# Substitutions in a minibinder against a DUF1579 domain-containing protein

The target is a DUF1579 domain-containing protein from Rhodobacterales.

Target sequence: MHRPLLTLLACLATGAALAQTPERPLPRDIFAHLAANTWAFPDVTGMHCDENPHSITFDTARKTSWFDWRGPMTNYLGEIDQQGVYDVLESDDGSITMFLHGEQRTTDAGEPVVWILRLIDGGEAYCWDRTDWSPPRCTHLHIRCHGPAPMS

Starting binder sequence: MKKATKEELKAALEALIKALEEDPDAPPTETKSGVRLLIKKNPDDPNTKTVYFSVNGGDVYEYIVTKDDPELNELIRRLKKYLKNAPEPFFRP

This is the structural model for those sequences.
């Protein structure tokens, strides 16, 4: 069975002949990468990394994740809690399947919503998908805040 | 940032709500309305909030909404209902 992630990496990394060169490393440990950076939901003002970055942490067993924001955030009306807590259900090289503590939303089939965090753009961003979505989606893009100089 | 009129903010809110009604699973920042917006409470004035928005990647506008504007506050309340059920992994129960 084809690994869509490898095909995507080949397209992004400039080569259908990928995997032949040691300079194209295997996907990094997604847990370590997420935890090593802060992240922000880009908002219309452009001040998101300055005003409300968030951290993503995991316990040693990688079964629980905490998302911590500096303050309430959203690009709409609602305030998101300053901390989200997830059970980590499974993972692969580019994604983590996560269940939000206190999740009240249900799919069309009536099952509780289960989220998938997808690392994209070589680790410069992540987005959200759901286990019940077909085709898969990439929603609510978040960017890595260790990037270049402030906006001006 | 530019100052918006009430009518401009109202039009943006109505377009966003309509797009969310037509596709409830659309990310609120990527609806076919082309509207992106952010609502911030004013820490020095709890009776107001500032709405920042753009249409199709254009200029960013701002408008200060007071509690005394029932039309705009009703539109914001309606949008909040969609956000409660939005495909965001975070929500405030």
């Amino acid at each position: 069975m084809h690994r869509p992630l490898l095909t995507l990496l080949a397209c992004l990394a400039t080569g259908a002949a990928l995997a032949q060169t040691p300079e194209r490393p295997l996907p990094r440990d997604i847990f370590a990468h997420l935890a090593a950076n802060t992240w922000a939901f880009p908002d219309v003002t452009g001040m998101h990394c300055d005003e409300n970055p968030h951290s993503i942490t995991f316990d040693t067993a990688r079964k629980t994740s905490w998302f911590d924001w500096r303050g309430p955030m959203t690009n709409y009306l609602g305030e998101i809690d300053q901390q989200g807590v997830y059970d980590v259900l499974e993972s692969d090289d580019g994604s983590i399947t996560m269940f939000l503590h206190g999740e009240q939303r249900t799919t069309d089939a009536g099952e509780p919503v289960v989220w998938i965090l997808r690392l994209i753009d070589g680790g410069e961003a992540y987005c959200w998908d759901r286990t019940d979505w077909s085709p898969p989606r990439c929603t609510h893009l978040h960017i890595r805040c260790h990037g270049p100089a402030p906006m001006s | 940032m530019k100052k918006a009129t009430k009518e401009e903010l109202k039009a943006a809110l109505e377009a966003l709500i309509k797009a969310l009604e037509e596709d409830p699973d659309a990310p609120p920042t990527e609806t076919k309305s082309g509207v992106r917006l952010l609502i911030k409470k004013n820490p020095d004035d709890p009776n107001t909030k500032t709405v920042y928005f753009s249409v199709n990647g254009g200029d960013v506008y701002e408008y200060i909404v007071t509690k005394d504007d029932p039309e705009l506050n009703e539109l914001i309340r309606r949008l909040k209902k969609y956000l409660k059920n939005a495909p965001e992994p975070f929500f405030r129960p």

Every structure here is computed, and every binding outcome is a prediction drawn from those structures, not a measurement.

## 1. L38V + A86S + E88T

From what the model says, L38V + A86S + E88T likely enhances binding. On the binder's first strand, V38 packs against target D43 as leucine did, while loop residue S86 keeps the backbone hydrogen bond to target R105. T88 only grazes the target. Binder R36 loses its hydrogen bond to target P42, but K40 gains a salt bridge to target D43 and a hydrogen bond to T45, which may explain the improvement. This variant becomes the parent, the best design so far.

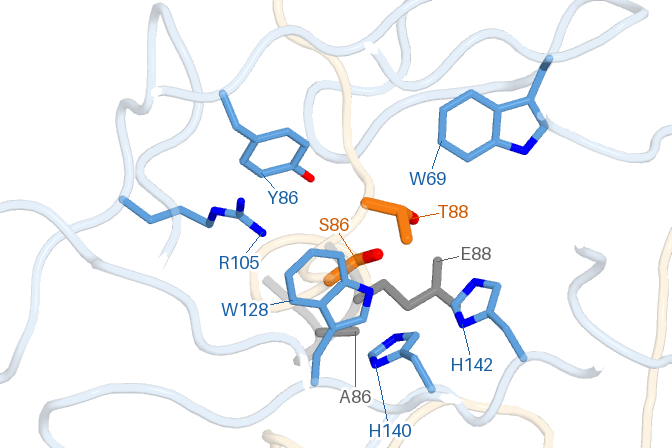
E88T and A86S near target Y86, R105 and W128, with the old binder laid onto the new pose (old side chains gray, new orange, target residues blue). Throughout, dashed lines are the polar contacts of just the one model drawn; a bond that most other predictions lack is treated as absent in the text.

## 2. D25Y + P28L + F90A + F91L

The D25Y + P28L + F90A + F91L variant is predicted to bind the target better. Y25 packs on target W133 without the aspartate's hydrogen bond, and L28 makes no steady contact. In the binder's tail, A90 keeps target W69 but loses M73, and L91 gives up target Y76 and L77. These losses do not explain the gain. All four loop substitutions carry forward.

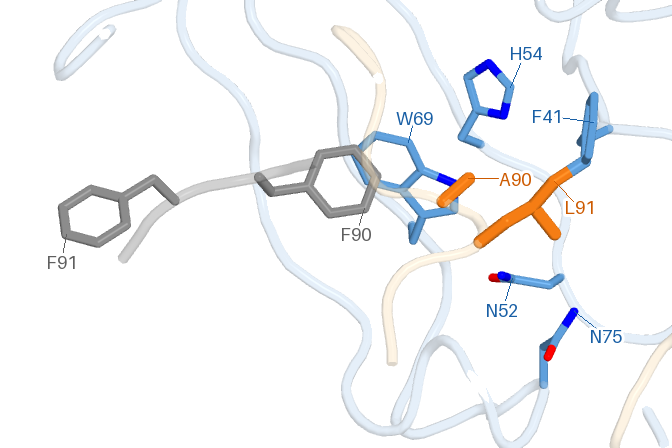
F90A and F91L near target W69 and N75, with the old binder laid onto the new pose.

## 3. K41N

Predicted outcome of K41N: the complex is about as stable as before. This first-strand lysine only brushes target T74, and asparagine makes no lasting contact, so there is apparently little to lose. The parent keeps K41.

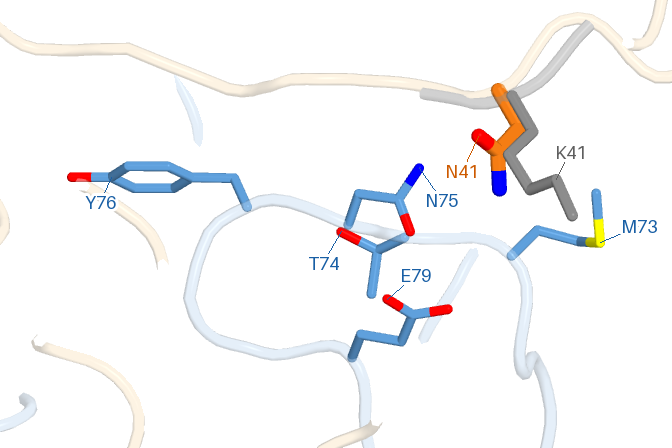
K41N beside target T74, N75 and E79.

## 4. V38R

The thing to know about V38R is that it weakens the modelled interaction. Valine simply packs on target D43, whereas arginine adds a salt bridge there and hydrogen bonds to target T74 and the N75 backbone. However, binder M1 loses its packing on target T45, and K40 its hydrogen bond to it. The long side chain may displace more useful contacts than it supplies. V38 stays.

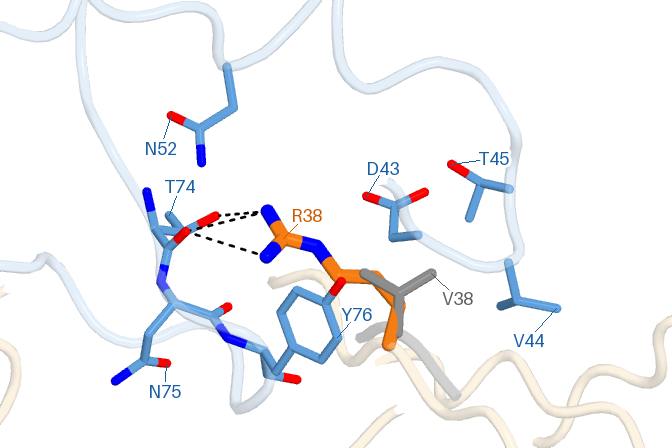
V38R among target D43, T45, T74 and N75.

## 5. L79N

Think of L79N as roughly neutral for predicted binding. The second-helix leucine packs on target L77, and the polar asparagine does not. The pose shifts, and binder I39 and L83 also leave that leucine. The contacts do not show why this costs so little. The parent is unchanged.

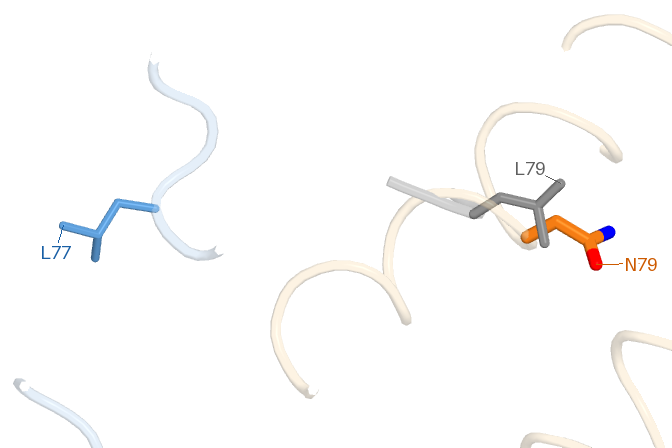
L79N and target L77.

## 6. P27K + Y52D + F53Y

From what the model says, P27K + Y52D + F53Y likely diminishes binding sharply, and the variant cannot be placed with confidence. In the parent, second-strand Y52 packs on target T45, while P27 and F53 only skim the target. Swapping that ring for a negative charge near an acidic patch is one possible cause. None carries forward.

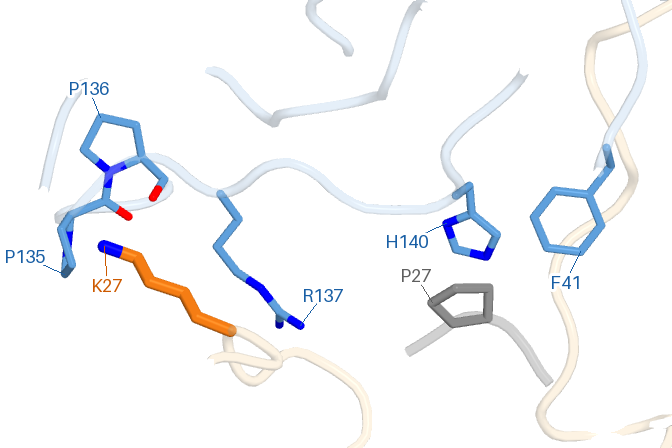
P27K near target R137 and H140, with the variant laid onto the parent's pose.

## 7. M1A

The M1A variant is expected to bind the target worse. The binder's terminal methionine packs on target T45, which alanine seems too short to reach. As with V38R, losing this contact accompanies a decline. M1 stays.

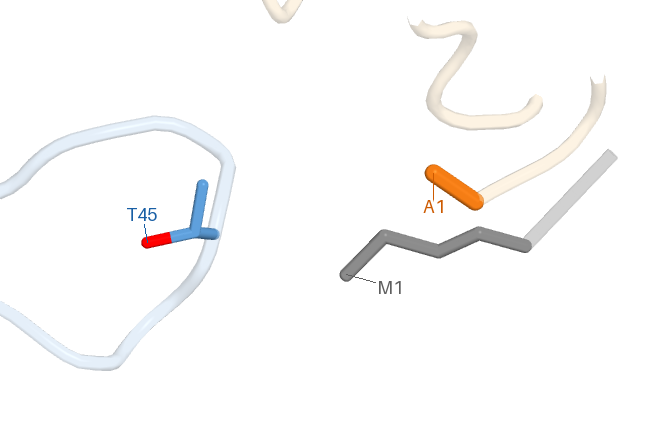
M1A and target T45.

## 8. D23M + K40P + P93A

Predicted outcome of D23M + K40P + P93A: a strongly destabilized complex, with no reliable pose. The parent's D23 forms a salt bridge with target R137, and its K40 pairs with target E51 and hydrogen bonds to T45. P93 has no steady partner. Both charges disappear and proline may distort the first strand, but these effects cannot be separated. The parent stands.

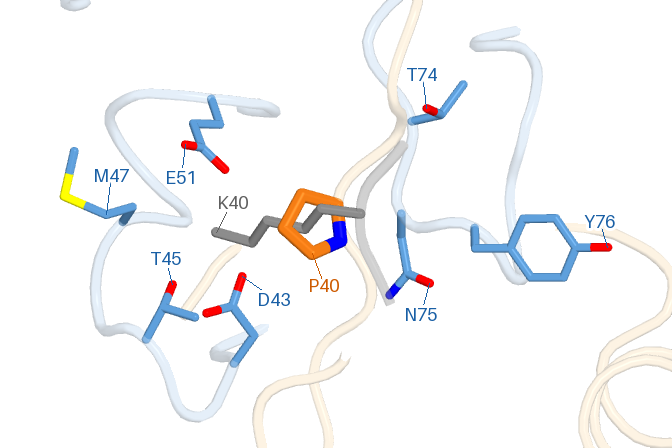
K40P near target D43, T45 and E51, with the variant laid onto the parent's pose.

## 9. E30P + L83G

The thing to know about E30P + L83G is that it strengthens the predicted interaction. Loop residue 30 loses a faint contact with target L141, and second-helix G83 only grazes target L77, where leucine packed. The pose shifts: binder L16 and L79 settle against target Y76, and Y25 gains a backbone hydrogen bond to target T139. Removing bulk may permit this new seating, though neither substitution is tested alone. Both join the parent.

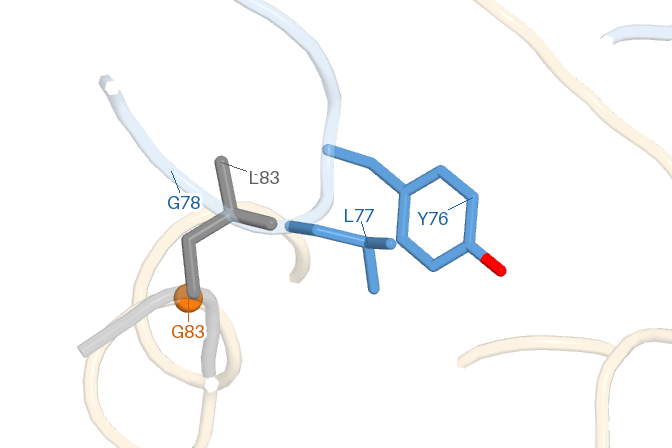
L83G beside target Y76, L77 and G78.

## 10. L28P + L91F

Think of L28P + L91F, which restores two starting residues, as a large downgrade to predicted binding. No dependable pose emerges. By now the parent's L28 packs on target Y76 and L77, and L91 makes a backbone hydrogen bond to target D81. Proline may lack the reach for that hydrophobic patch, or phenylalanine may crowd the tail. Both leucines stay.

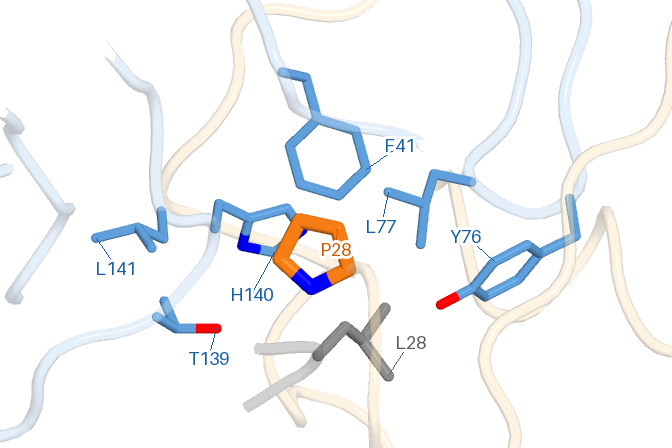
L28P near target Y76, L77 and H140, with the variant laid onto the parent's pose.

## 11. F53Y

From what the model says, F53Y likely enhances binding. Either ring on the second strand just brushes target V44, so the effect looks indirect. Binder L28 gains a backbone-to-backbone hydrogen bond with target H140, while T29 and P30 pack on target T139 and C138. This points to the other substitutions as the trouble in variant 6, although that parent differed. Y53 carries forward.

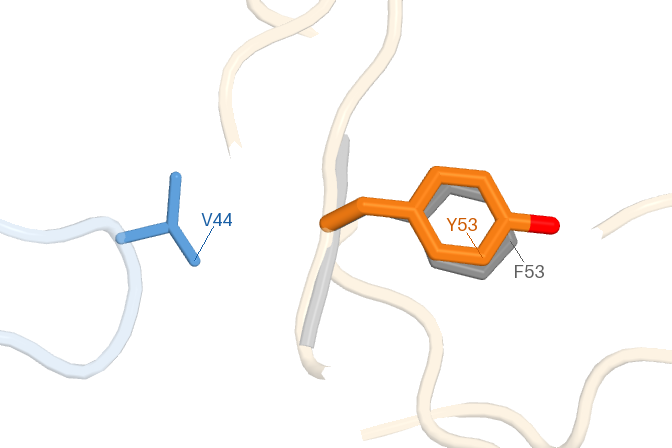
F53Y and target V44.

## 12. Y25D + A26V + A90F + L91F

The Y25D + A26V + A90F + L91F variant is predicted to bind far worse. Y25 packs across target W133, T139 and H140, whereas aspartate hardly engages them. F90 trades alanine's packing on target E79 and I80 for a backbone hydrogen bond to T74, while V26 and F91 contact little. The pose moves, pulling binder L16 and L20 off target Y76. These losses together plausibly explain the drop, and the parent remains.

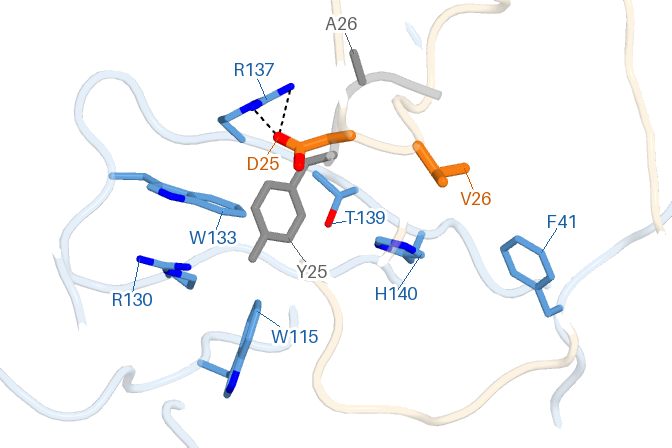
Y25D and A26V near target W133, R137, T139 and H140.

## 13. M1R + Y53E + L91P

Predicted outcome of M1R + Y53E + L91P: a much less stable complex whose arrangement is uncertain. The variant replaces the methionine packed on target T45, puts a charge where Y53 grazes target V44, and stiffens the tail at a position lacking steady contacts. Earlier single substitutions make positions 1 and 53 reasonable suspects. Nothing is kept.

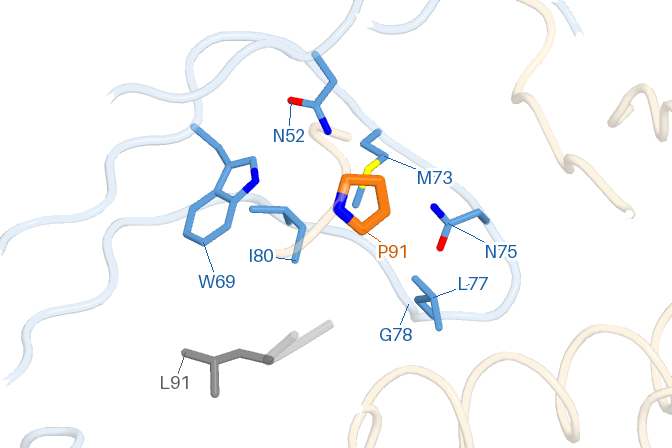
L91P near target M73, N75 and L77, with the variant laid onto the parent's pose.

## 14. Y25H + A26L + L91V + R92W

The thing to know about Y25H + A26L + L91V + R92W is that it weakens the computed interaction. H25 still packs on target W133 but loses T139 and H140, and the other new residues make only glancing contacts. Binder L16 and L20 again leave target Y76. The smaller ring may cover this surface less fully than tyrosine. The parent is retained.

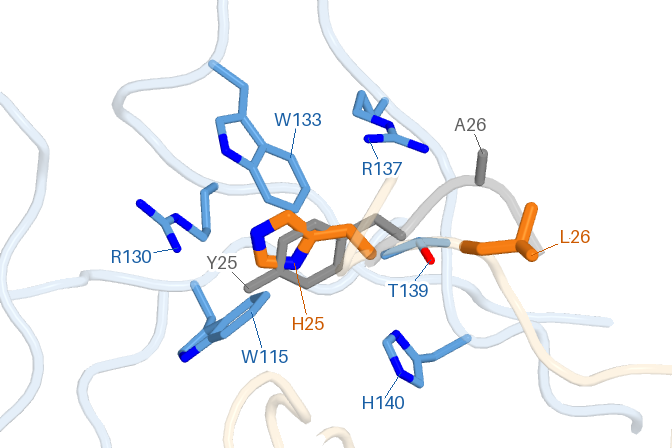
Y25H and A26L near target W133, R137, T139 and H140.

## 15. D23T + L37E + S86A

Think of D23T + L37E + S86A as a severe downgrade to predicted binding, leaving no trustworthy pose. Threonine cannot form D23's salt bridge with target R137, and glutamate puts a charge where first-strand L37 packs on target Y76. S86A seems less suspect, since alanine made the same backbone hydrogen bond to target R105 in the starting binder. All three are dropped.

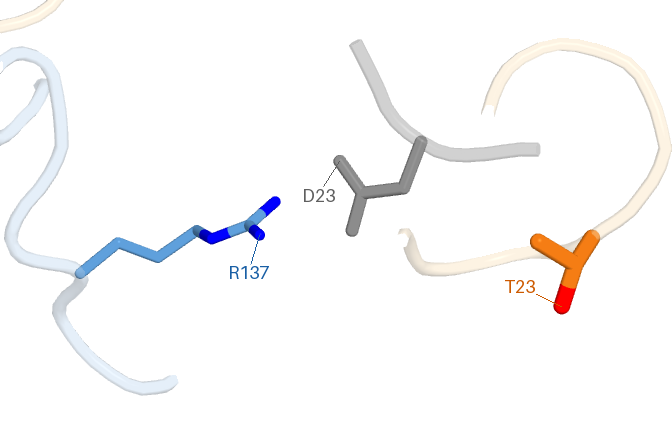
D23T and target R137, with the variant laid onto the parent's pose.

## 16. L28K + P87V

From what the model says, L28K + P87V likely diminishes binding. K28 loses leucine's packing on target Y76, L77 and H140. V87 rests on target F41, whereas proline nestles against W115, W128 and H140. The pose shifts, and binder K84 and S86 lose their backbone hydrogen bonds to target R105. Both original loop residues probably fit these nonpolar surfaces better, and they stay.

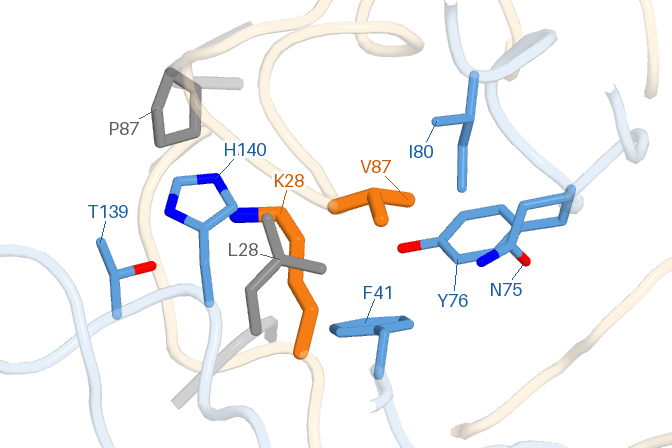
P87V and L28K near target F41, Y76 and H140, with the old binder laid onto the new pose.

## What the predictions favor

The best design is variant 11, which has a confidently modelled interface and is predicted to bind far better than the starting binder.

Final binder sequence: MKKATKEELKAALEALIKALEEDPYAPLTPTKSGVRLVIKKNPDDPNTKTVYYSVNGGDVYEYIVTKDDPELNELIRRLKKYGKNSPTPALRP

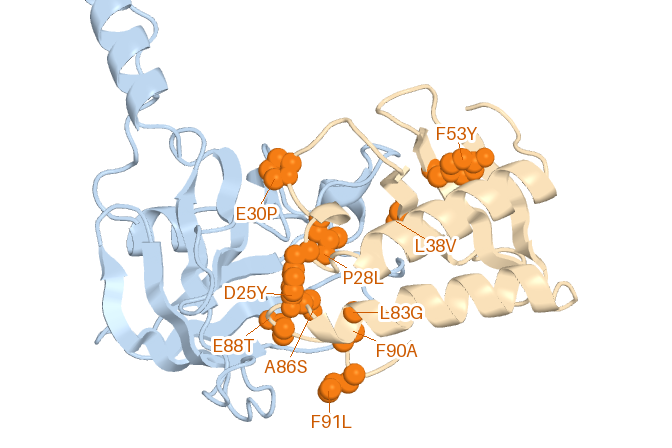
The final complex, with the target pale blue, the binder pale orange and side chains that differ from the start as orange spheres.

The predictions favor hydrophobic side chains around target Y76, supplied by binder L16, L20, L28, L37 and L79. They also favor a broad aromatic, Y25, across target W133, T139 and H140, and a compact P87 against target W115 and W128. Backbone hydrogen bonds secure these loops to target H140 and R105.

Charges suit specific partners: binder D23 with target R137, and binder K40 with target D43 and E51. Near target T45, the models favor methionine at position 1 and a modest valine at 38, while tyrosine at 53 seems to help indirectly. Small residues at 83 and 90 accompany improvements, though only alongside other substitutions.

The predictions argue against arginine at 38 and alanine at 1. Less certainly, because these changes come in groups, they argue against removing the charges at 23 and 40, shrinking Y25, or placing charges at packing positions 28, 37 and 52.